Side-chain swaps in a minibinder for an actinomycete HTH merR-type domain

The binder covered a largely helical surface of an HTH merR-type domain-containing protein from Actinomycetes, where a patch of leucines was bordered by charged side chains. All structures and binding outcomes described here were computed, and none was measured in an assay.

Target sequence: MGLVSIGEFTRLSRLSPKALRLYDELGLLVPARVDPDTGYRWYAATQLDQARLVASLRRIRVPLARIRDILALHAGSAAEEIRAYWAGTEVEHAAQRELVGRLVDRLHGEKSAMYEVTVRDMPARSLLSVVRRVHQDELVPMGRELFIHRL

Starting 67-residue binder: MPRRRRLSSREALRRAEQAADEQLDEVLNDPDDPDDDGIITDEELERVKQLFAEVLREERRYALENQ

The two are predicted to dock like this:
Amino acid sequence: MGLVSIGEFTRLSRLSPKALRLYDELGLLVPARVDPDTGYRWYAATQLDQARLVASLRRIRVPLARIRDILALHAGSAAEEIRAYWAGTEVEHAAQRELVGRLVDRLHGEKSAMYEVTVRDMPARSLLSVVRRVHQDELVPMGRELFIHRL
Amino acid sequence: MPRRRRLSSREALRRAEQAADEQLDEVLNDPDDPDDDGIITDEELERVKQLFAEVLREERRYALENQ
């Protein structure tokens, strides 16, 4: 299999040109050839599987240092490392899920108490007290970036 | 002066890895460049390289402490 231009490699690997440049500079995914006259980068077609693995691991937020280690392993050991990474992620998500549940329950309890007080304070009237609908922005979830920073 | 005490080598490594990953995500998942077509600036590249170098230093420290 021959050399593939960076433009073609971008399309086949699903790594952007910006990502490919950065990974070259970090030594993570190095072009097979750089033209000595133009500096143009060429990748080997045999690098496609490795590049697609990098792209997939970044989609699930595997840190680059871990990706570097995974790329140095045989396929069986790489698979075990990916499974181990994901198992740790699932533990962290379970803890976050519990916290979210407690936060939601607290907010619902406060709403219920608020509605109860309003109803009791309006005897003999139709229940027209209006608790302003909670807008979507008041329920904006903490961004995944905040959870990631905590981790 | 940076604080130099109270972090285990495992914790120091984890923090360095997290910092490098966060900077990488900002560079590659820039909301102002959703197709990731922009040119990486010298400042962005140097920052990512510095953070990755720090990860390598902390890995070495961790390995030496656990030989």
């Amino acid at each position: 299999m021959g050399l593939v231009s960076i433009g073609e490699f971008t399309r086949l690997s699903r790594l952007s040109p910006k990502a490919l440049r950065l990974y070259d500079e970090l030594g993570l995914l190095v072009p097979a050839r750089v033209d000595p006259d133009t500096g143009y980068r060429w990748y080997a077609a045999t690098q496609l599987d490795q590049a697609r693995l990098v792209a997939s691991l970044r989609r699930i937020r595997v840190p680059l240092a871990r990706i570097r280690d995974i790329l140095a392993l045989h396929a069986g050991s790489a698979a075990e490392e990916i499974r181990a990474y994901w198992a740790g992620t699932e533990v962290e998500h379970a803890a976050q899920r519990e916290l979210v549940g407690r936060l939601v329950d607290r907010l619902h309890g406060e709403k219920s108490a608020m509605y109860e007080v309003t109803v009791r304070d309006m005897p003999a009237r139709s229940l027209l007290s209006v608790v302003r609908r909670v807008h979507q922005d008041e329920l904006v979830p903490m961004g995944r970036e905040l959870f990631i920073h905590r981790l | 002066m940076p604080r130099r005490r109270r972090l285990s080598s495992r914790e120091a490594l984890r923090r360095a890895e997290q910092a490098a990953d966060e900077q990488l995500d900002e560079v590659l998942n820039d909301p102002d460049d959703p197709d990731d077509d922009g040119i990486i600036t010298d400042e962005e590249l140097e920052r990512v390289k510095q953070l990755f170098a720090e990860v390598l230093r902390e890995e070495r420290r961790y390995a030496l402490e656990n030989q």

In the starting model, binder Leu24 and Leu28 in helix 1, Ile40 in the connecting loop, and Val48 and Phe52 in helix 2 covered target Leu22, Leu26 and Leu64. Acidic binder residues paired with target Arg58, Arg61, Arg66 and Arg68, while the loop lay against target Ser16 and Lys18. Each variant was made from the running best, initially this design, and compared with it.

Variant 1. The swap modeled was E17R, and it appeared to leave binding about the same. In helix 1, binder Glu17 had formed a salt bridge with target Arg66. In a shifted pose, Arg17 rested against target Ala65, near the like charge of target Arg68. The original bridge therefore seemed dispensable, although the new packing may have offset its loss. The swap was not kept.

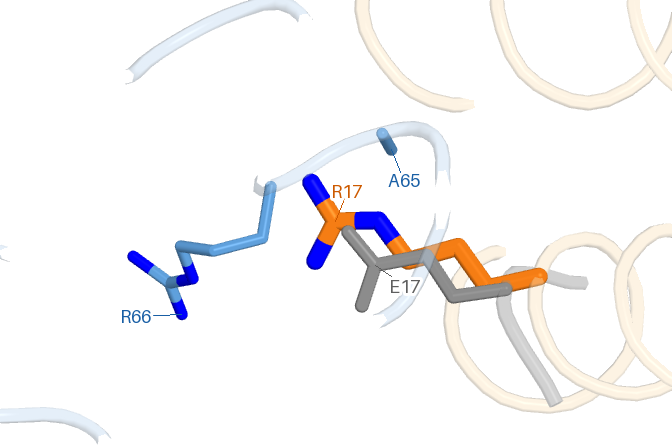
E17R beside target Ala65 and Arg66, with the old side chain in gray, the new one in orange and target residues in blue. These views use one predicted model apiece and draw its polar contacts as dashes; the text goes by what most predictions agree on, which may be fewer bonds.

Variant 2. D33W was classified by the prediction as strongly affinity-reducing. Binder Asp33, in the loop, had only grazed target Lys18, yet with tryptophan the binder could not be placed reliably. So slight a contact did not explain the result, though the loop may have needed a small or acidic residue to hold its shape. Asp33 was retained.

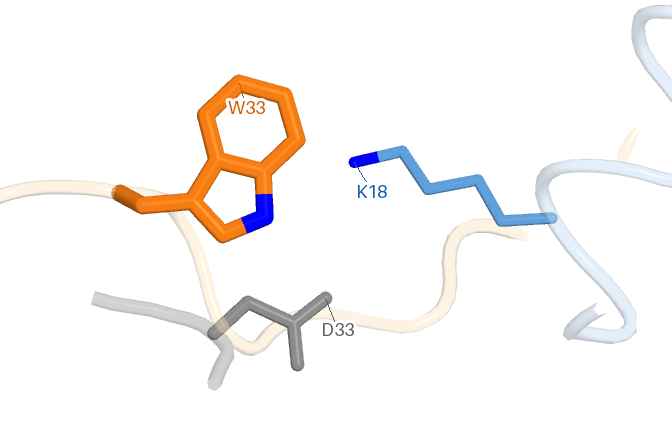
D33W near target Lys18, with the variant laid onto the earlier design's pose.

Variant 3. Per the model, N29D probably left recognition of the target intact. Neither asparagine nor aspartate at this helix 1 position made a persistent target contact. The pose moved, but the added negative charge apparently found no partner, and the running best was unchanged.

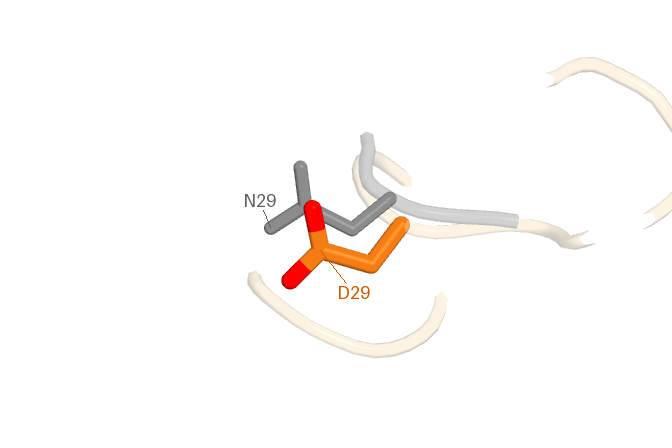
N29D, with the old binder laid onto the new pose and no target residue close enough to draw.

Variant 4. In silico, the affinity of the E22I, L24Y and I40A variant declined relative to the running best. Binder Glu22 in helix 1 had made no lasting contact, but nearby Leu24 had nestled against target Leu22, Arg58 and Leu64, and loop residue Ile40 against target Lys18 and Leu22. The variant gave no dependable pose and was dropped. Tyrosine may have crowded the leucine patch while alanine left a gap, but these effects were not separated.

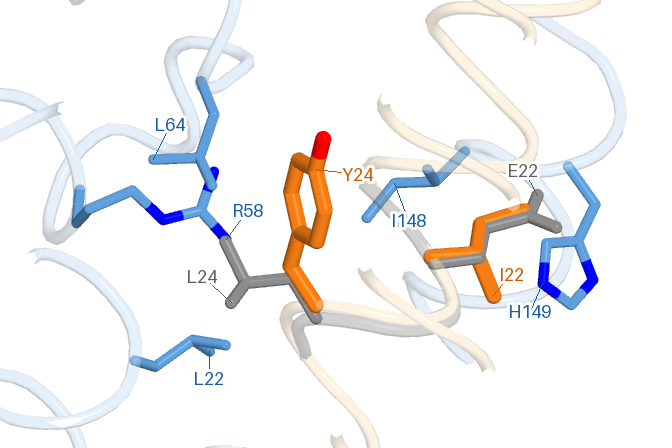
L24Y and E22I laid onto the earlier design's pose, with target Leu22, Arg58, Leu64, Ile148 and His149.

Variant 5. When E59K was modeled, it appeared to enhance binding. In helix 2, binder Glu59 had paired with target Arg68 but also lay close to the negative charge of target Asp69. Lys59 instead formed a salt bridge with Asp69 and a hydrogen bond to the backbone of target Ala65. The pose shifted, and binder Glu17 met target Pro63. Turning repulsion into attraction at Asp69 probably contributed, and this variant became the running best.

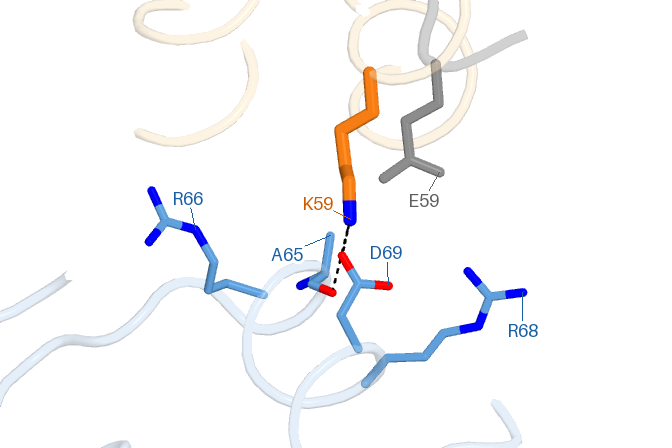
E59K with target Ala65, Arg66, Arg68 and Asp69.

Variant 6. The combination of I39W, L56F and K59V received a computed classification of affinity-reducing. Binder loop position 39 traded a glancing contact with target Lys18 for one with Arg21. In helix 2, Phe56 leaned on target Ala65 and Arg68, which leucine had scarcely reached, and binder Asp36 gained contact with target Lys18. Val59, however, lost the lysine's salt bridge and hydrogen bond. That loss plausibly outweighed the added packing, though no swap was tested alone. None was kept.

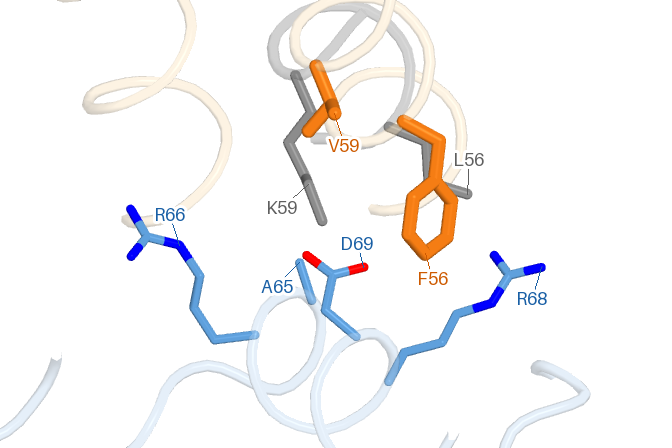
L56F and K59V with target Ala65, Arg66, Arg68 and Asp69.

Variant 7. According to the model, A63E probably enhanced recognition of the target. Binder Ala63, late in helix 2, had made no stable contact, and Glu63 merely approached the like charge of target Asp69. The contacts thus did not explain the gain. The swap was carried forward alongside E59K.

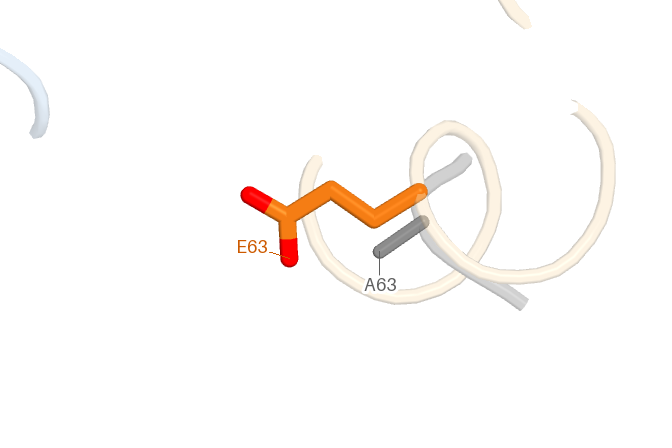
A63E, with no target residue near enough to be shown.

Variant 8. With K49R and K59R, both in helix 2, computed affinity fell below that of the running best. Binder Lys49 had rested on target Leu26, whereas Arg49 paired with target Glu25. Arg59 kept the bridge to target Asp69 and hydrogen-bonded to the backbone of target Ala65, but approached the positive charge of target Arg68. Binder Glu63 no longer lay near Asp69. Repulsion from Arg68 or lost packing on Leu26 could have been responsible, and both lysines were retained.

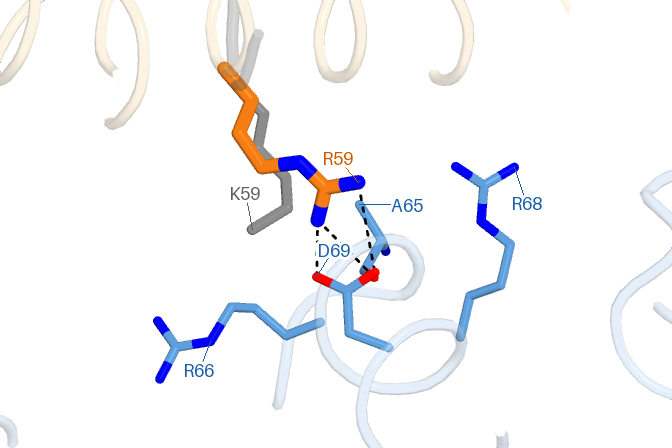
K59R with target Ala65, Arg66, Arg68 and Asp69.

Variant 9. A20L, D36N and I39E were modeled together and appeared to enhance binding. In helix 1, binder Leu20 reached target Leu64, which alanine had not. In the loop, Asn36 stayed against target Ser16 but exchanged a backbone hydrogen bond to that residue for one with the backbone of target Lys18. Glu39, like isoleucine, only brushed Lys18. Elsewhere, binder Lys49 moved from target Leu26 to Glu25, Lys59 settled against target Ala65, and Leu24 left target Arg58. Fuller coverage of the leucine patch or a reseated loop may have helped, and all three swaps entered the running best.

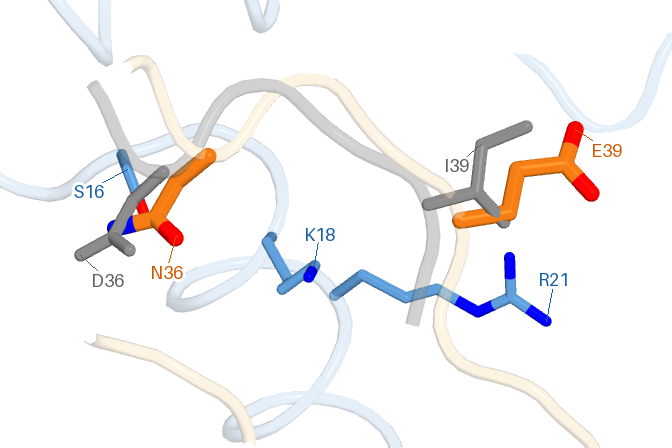
D36N and I39E with target Ser16, Lys18 and Arg21.

Variant 10. R10A was classed as affinity-neutral in the prediction. Neither side chain at this early helix 1 position engaged the target consistently, which fitted the outcome. A backbone hydrogen bond appeared between binder Gly38 and target Arg21 without evident benefit, and the swap was not adopted.

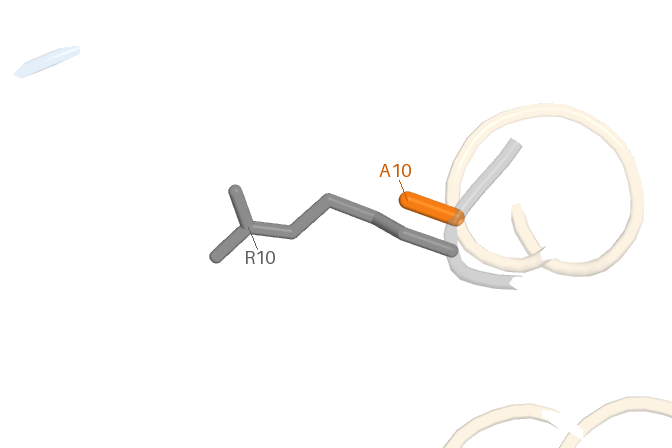
R10A, with no target residue within drawing distance.

Variant 11. Per the model, D21W with K59E probably impaired recognition severely. In helix 1, binder Asp21 had formed salt bridges with target Arg58 and Arg61. Trp21 only lay against them, and binder Asp25 also lost its bridge to Arg61. Glu59 gave up packing on target Ala65 and faced target Asp69 with a like charge. Disrupted charge pairing on both helices was a likely cause, although each swap's share was unknown. Both were discarded.

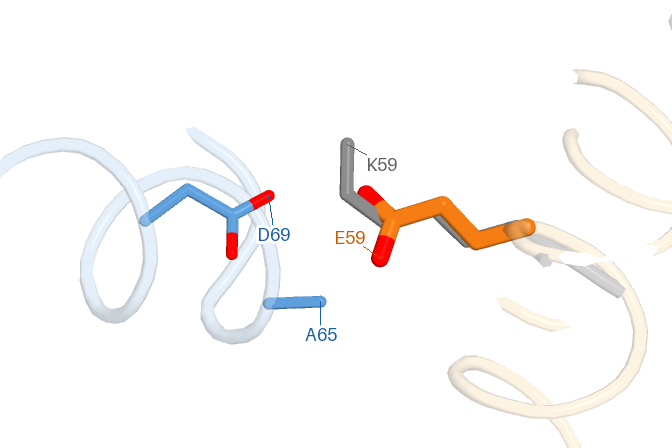
K59E with target Ala65 and Asp69.

Variant 12. In silico, the D21Q variant's affinity was on par with the running best. Binder Gln21 replaced the aspartate's salt bridges with hydrogen bonds to target Arg58 and the backbone of target Arg61. Binder Asn36 lost its backbone bond to target Lys18, and Lys59 its packing on target Ala65. A neutral polar group thus seemed able to stand in for the charge at position 21. The running best kept Asp21.

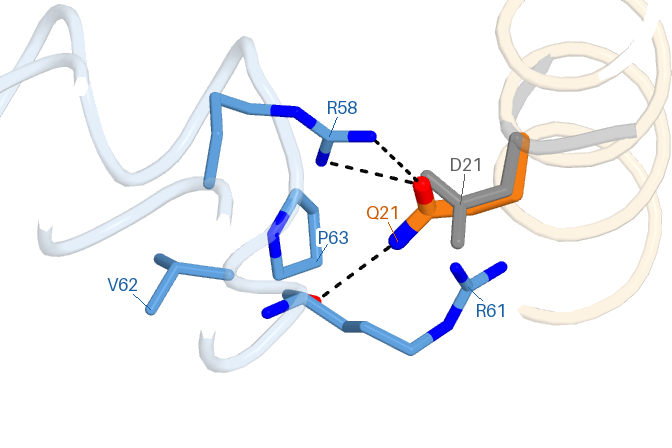
D21Q with target Arg58, Arg61, Val62 and Pro63.

Variant 13. The modeled swaps were I40L and V55A, and they appeared to enhance binding. In the binder loop, Leu40 preserved the contacts with target Lys18 and Leu22 and added target Arg21. In helix 2, Ala55 gave up the valine's marginal contact with target Ala65, against which binder Leu56 now packed. Target Lys18 switched its salt bridge from binder Asp33 to Glu44. Either swap might have let the surfaces fit more closely, and both were carried forward.

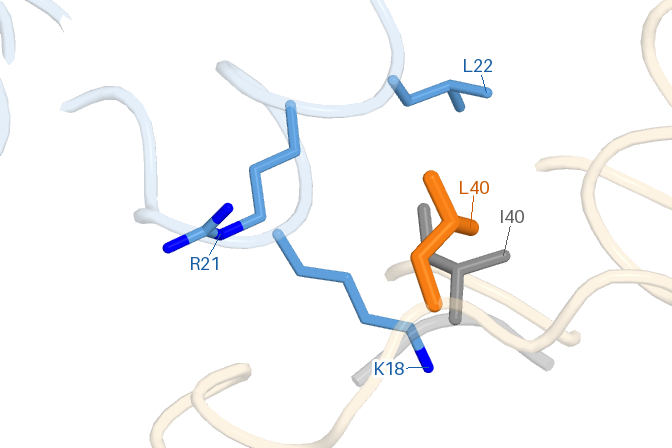
I40L with target Lys18, Arg21 and Leu22.

Variant 14. For Q23R with L40I, the predicted classification was affinity-neutral. Binder position 23, in helix 1, had no regular target partner before or after. Restoring Ile40 removed the contact with target Arg21. Target Lys18 returned from binder Glu44 to Asp33 and lost its packing with binder Val27. This tolerance suggested that V55A had contributed to the preceding gain, unless Arg23 masked a loss here. Neither swap was kept.

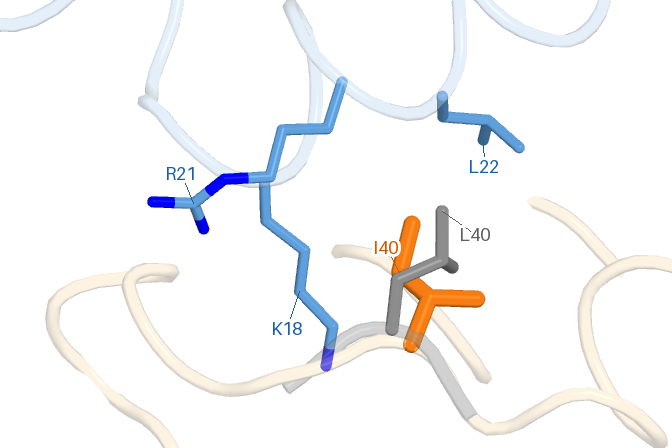
L40I with target Lys18, Arg21 and Leu22.

Variant 15. The model indicated that E22A probably left recognition intact. Neither glutamate nor alanine at this helix 1 position held a contact with the target, so the charge seemed to matter little. The running best stayed as it was.

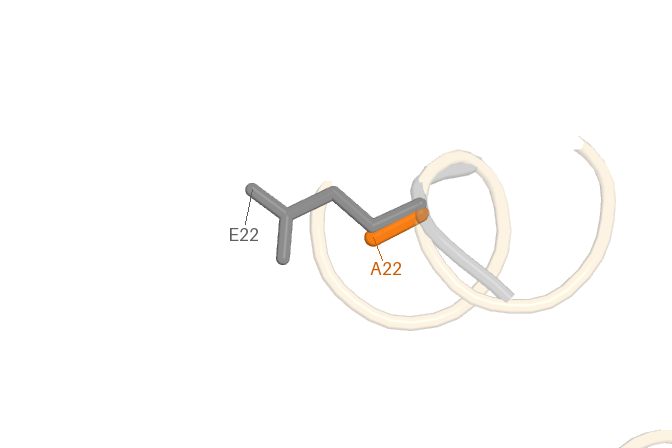
E22A, with no target residue close enough to appear.

Variant 16. In silico, the affinity of the L20V, D21L and F52L variant declined sharply relative to the running best. Binder Leu20 had touched target Leu64, Asp21 had paired with target Arg58 and Arg61, and Phe52 had covered target Leu26, Leu64 and Ala65. No trustworthy pose emerged, and the variant was rejected. Smaller side chains may have uncovered Leu64 while Leu21 deprived the arginines of a polar partner, but no single swap could be blamed.

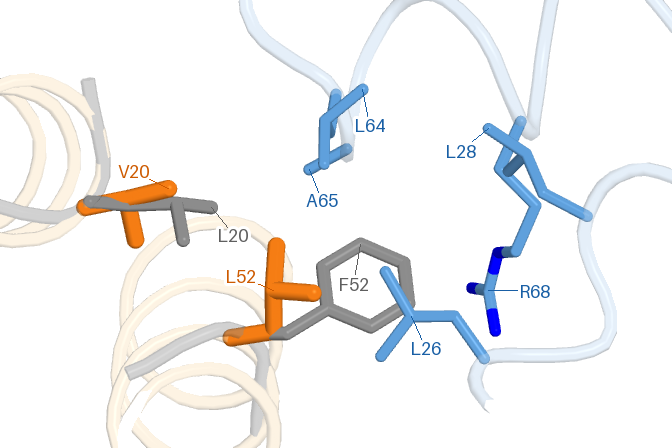
F52L and L20V laid onto the earlier design's pose, with target Leu26, Leu28, Leu64, Ala65 and Arg68.

The best design overall was variant 13, which carried A20L, D36N, I39E, I40L, V55A, E59K and A63E. It was predicted to bind far better than the starting design, and its interface was modeled with confidence.

Final sequence: MPRRRRLSSREALRRAEQALDEQLDEVLNDPDDPDNDGELTDEELERVKQLFAEALREKRRYELENQ

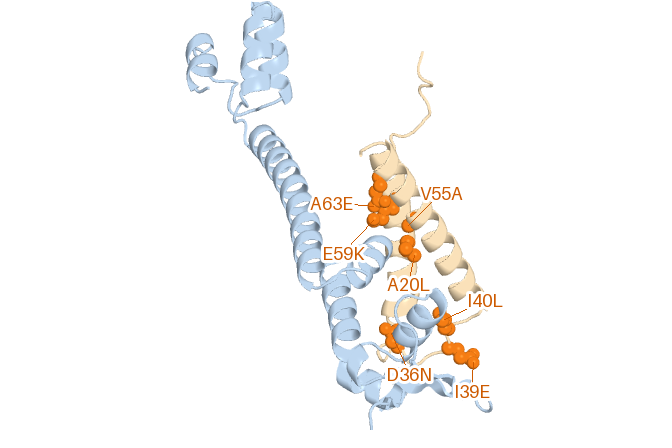
The whole final complex, with the target in pale blue, the binder in pale orange and side chains that differ from the start as orange spheres.

Taken together, the predictions favored a hydrophobic center over target Leu22, Leu26 and Leu64, supplied by binder Leu20, Leu24, Leu28, Val48 and Phe52, with leucine or isoleucine at position 40. Binder Leu56, next to a small Ala55, extended the packing to target Ala65 and Arg68. At the loop end, binder Val27 and Asn36 held target Lys18 through backbone hydrogen bonds, and either Glu44 or Asp33 could meet its charge. Most of these preferences rested on modeled contacts or combined swaps.

Around that center, the predictions favored aspartate or glutamine at binder position 21, facing target Arg58 and Arg61 alongside binder Asp25. Binder Arg14 also paired with target Glu92. The clearest isolated gain with a structural explanation came from lysine at position 59, opposite target Asp69, while glutamate at position 63 helped for no evident reason. The predictions disfavored tryptophan at loop position 33 and glutamate at 59. With less certainty, because the swaps came in groups, they also argued against valine or arginine at 59, hydrophobic residues at 21, tyrosine at 24, and smaller side chains at 20, 40 and 52.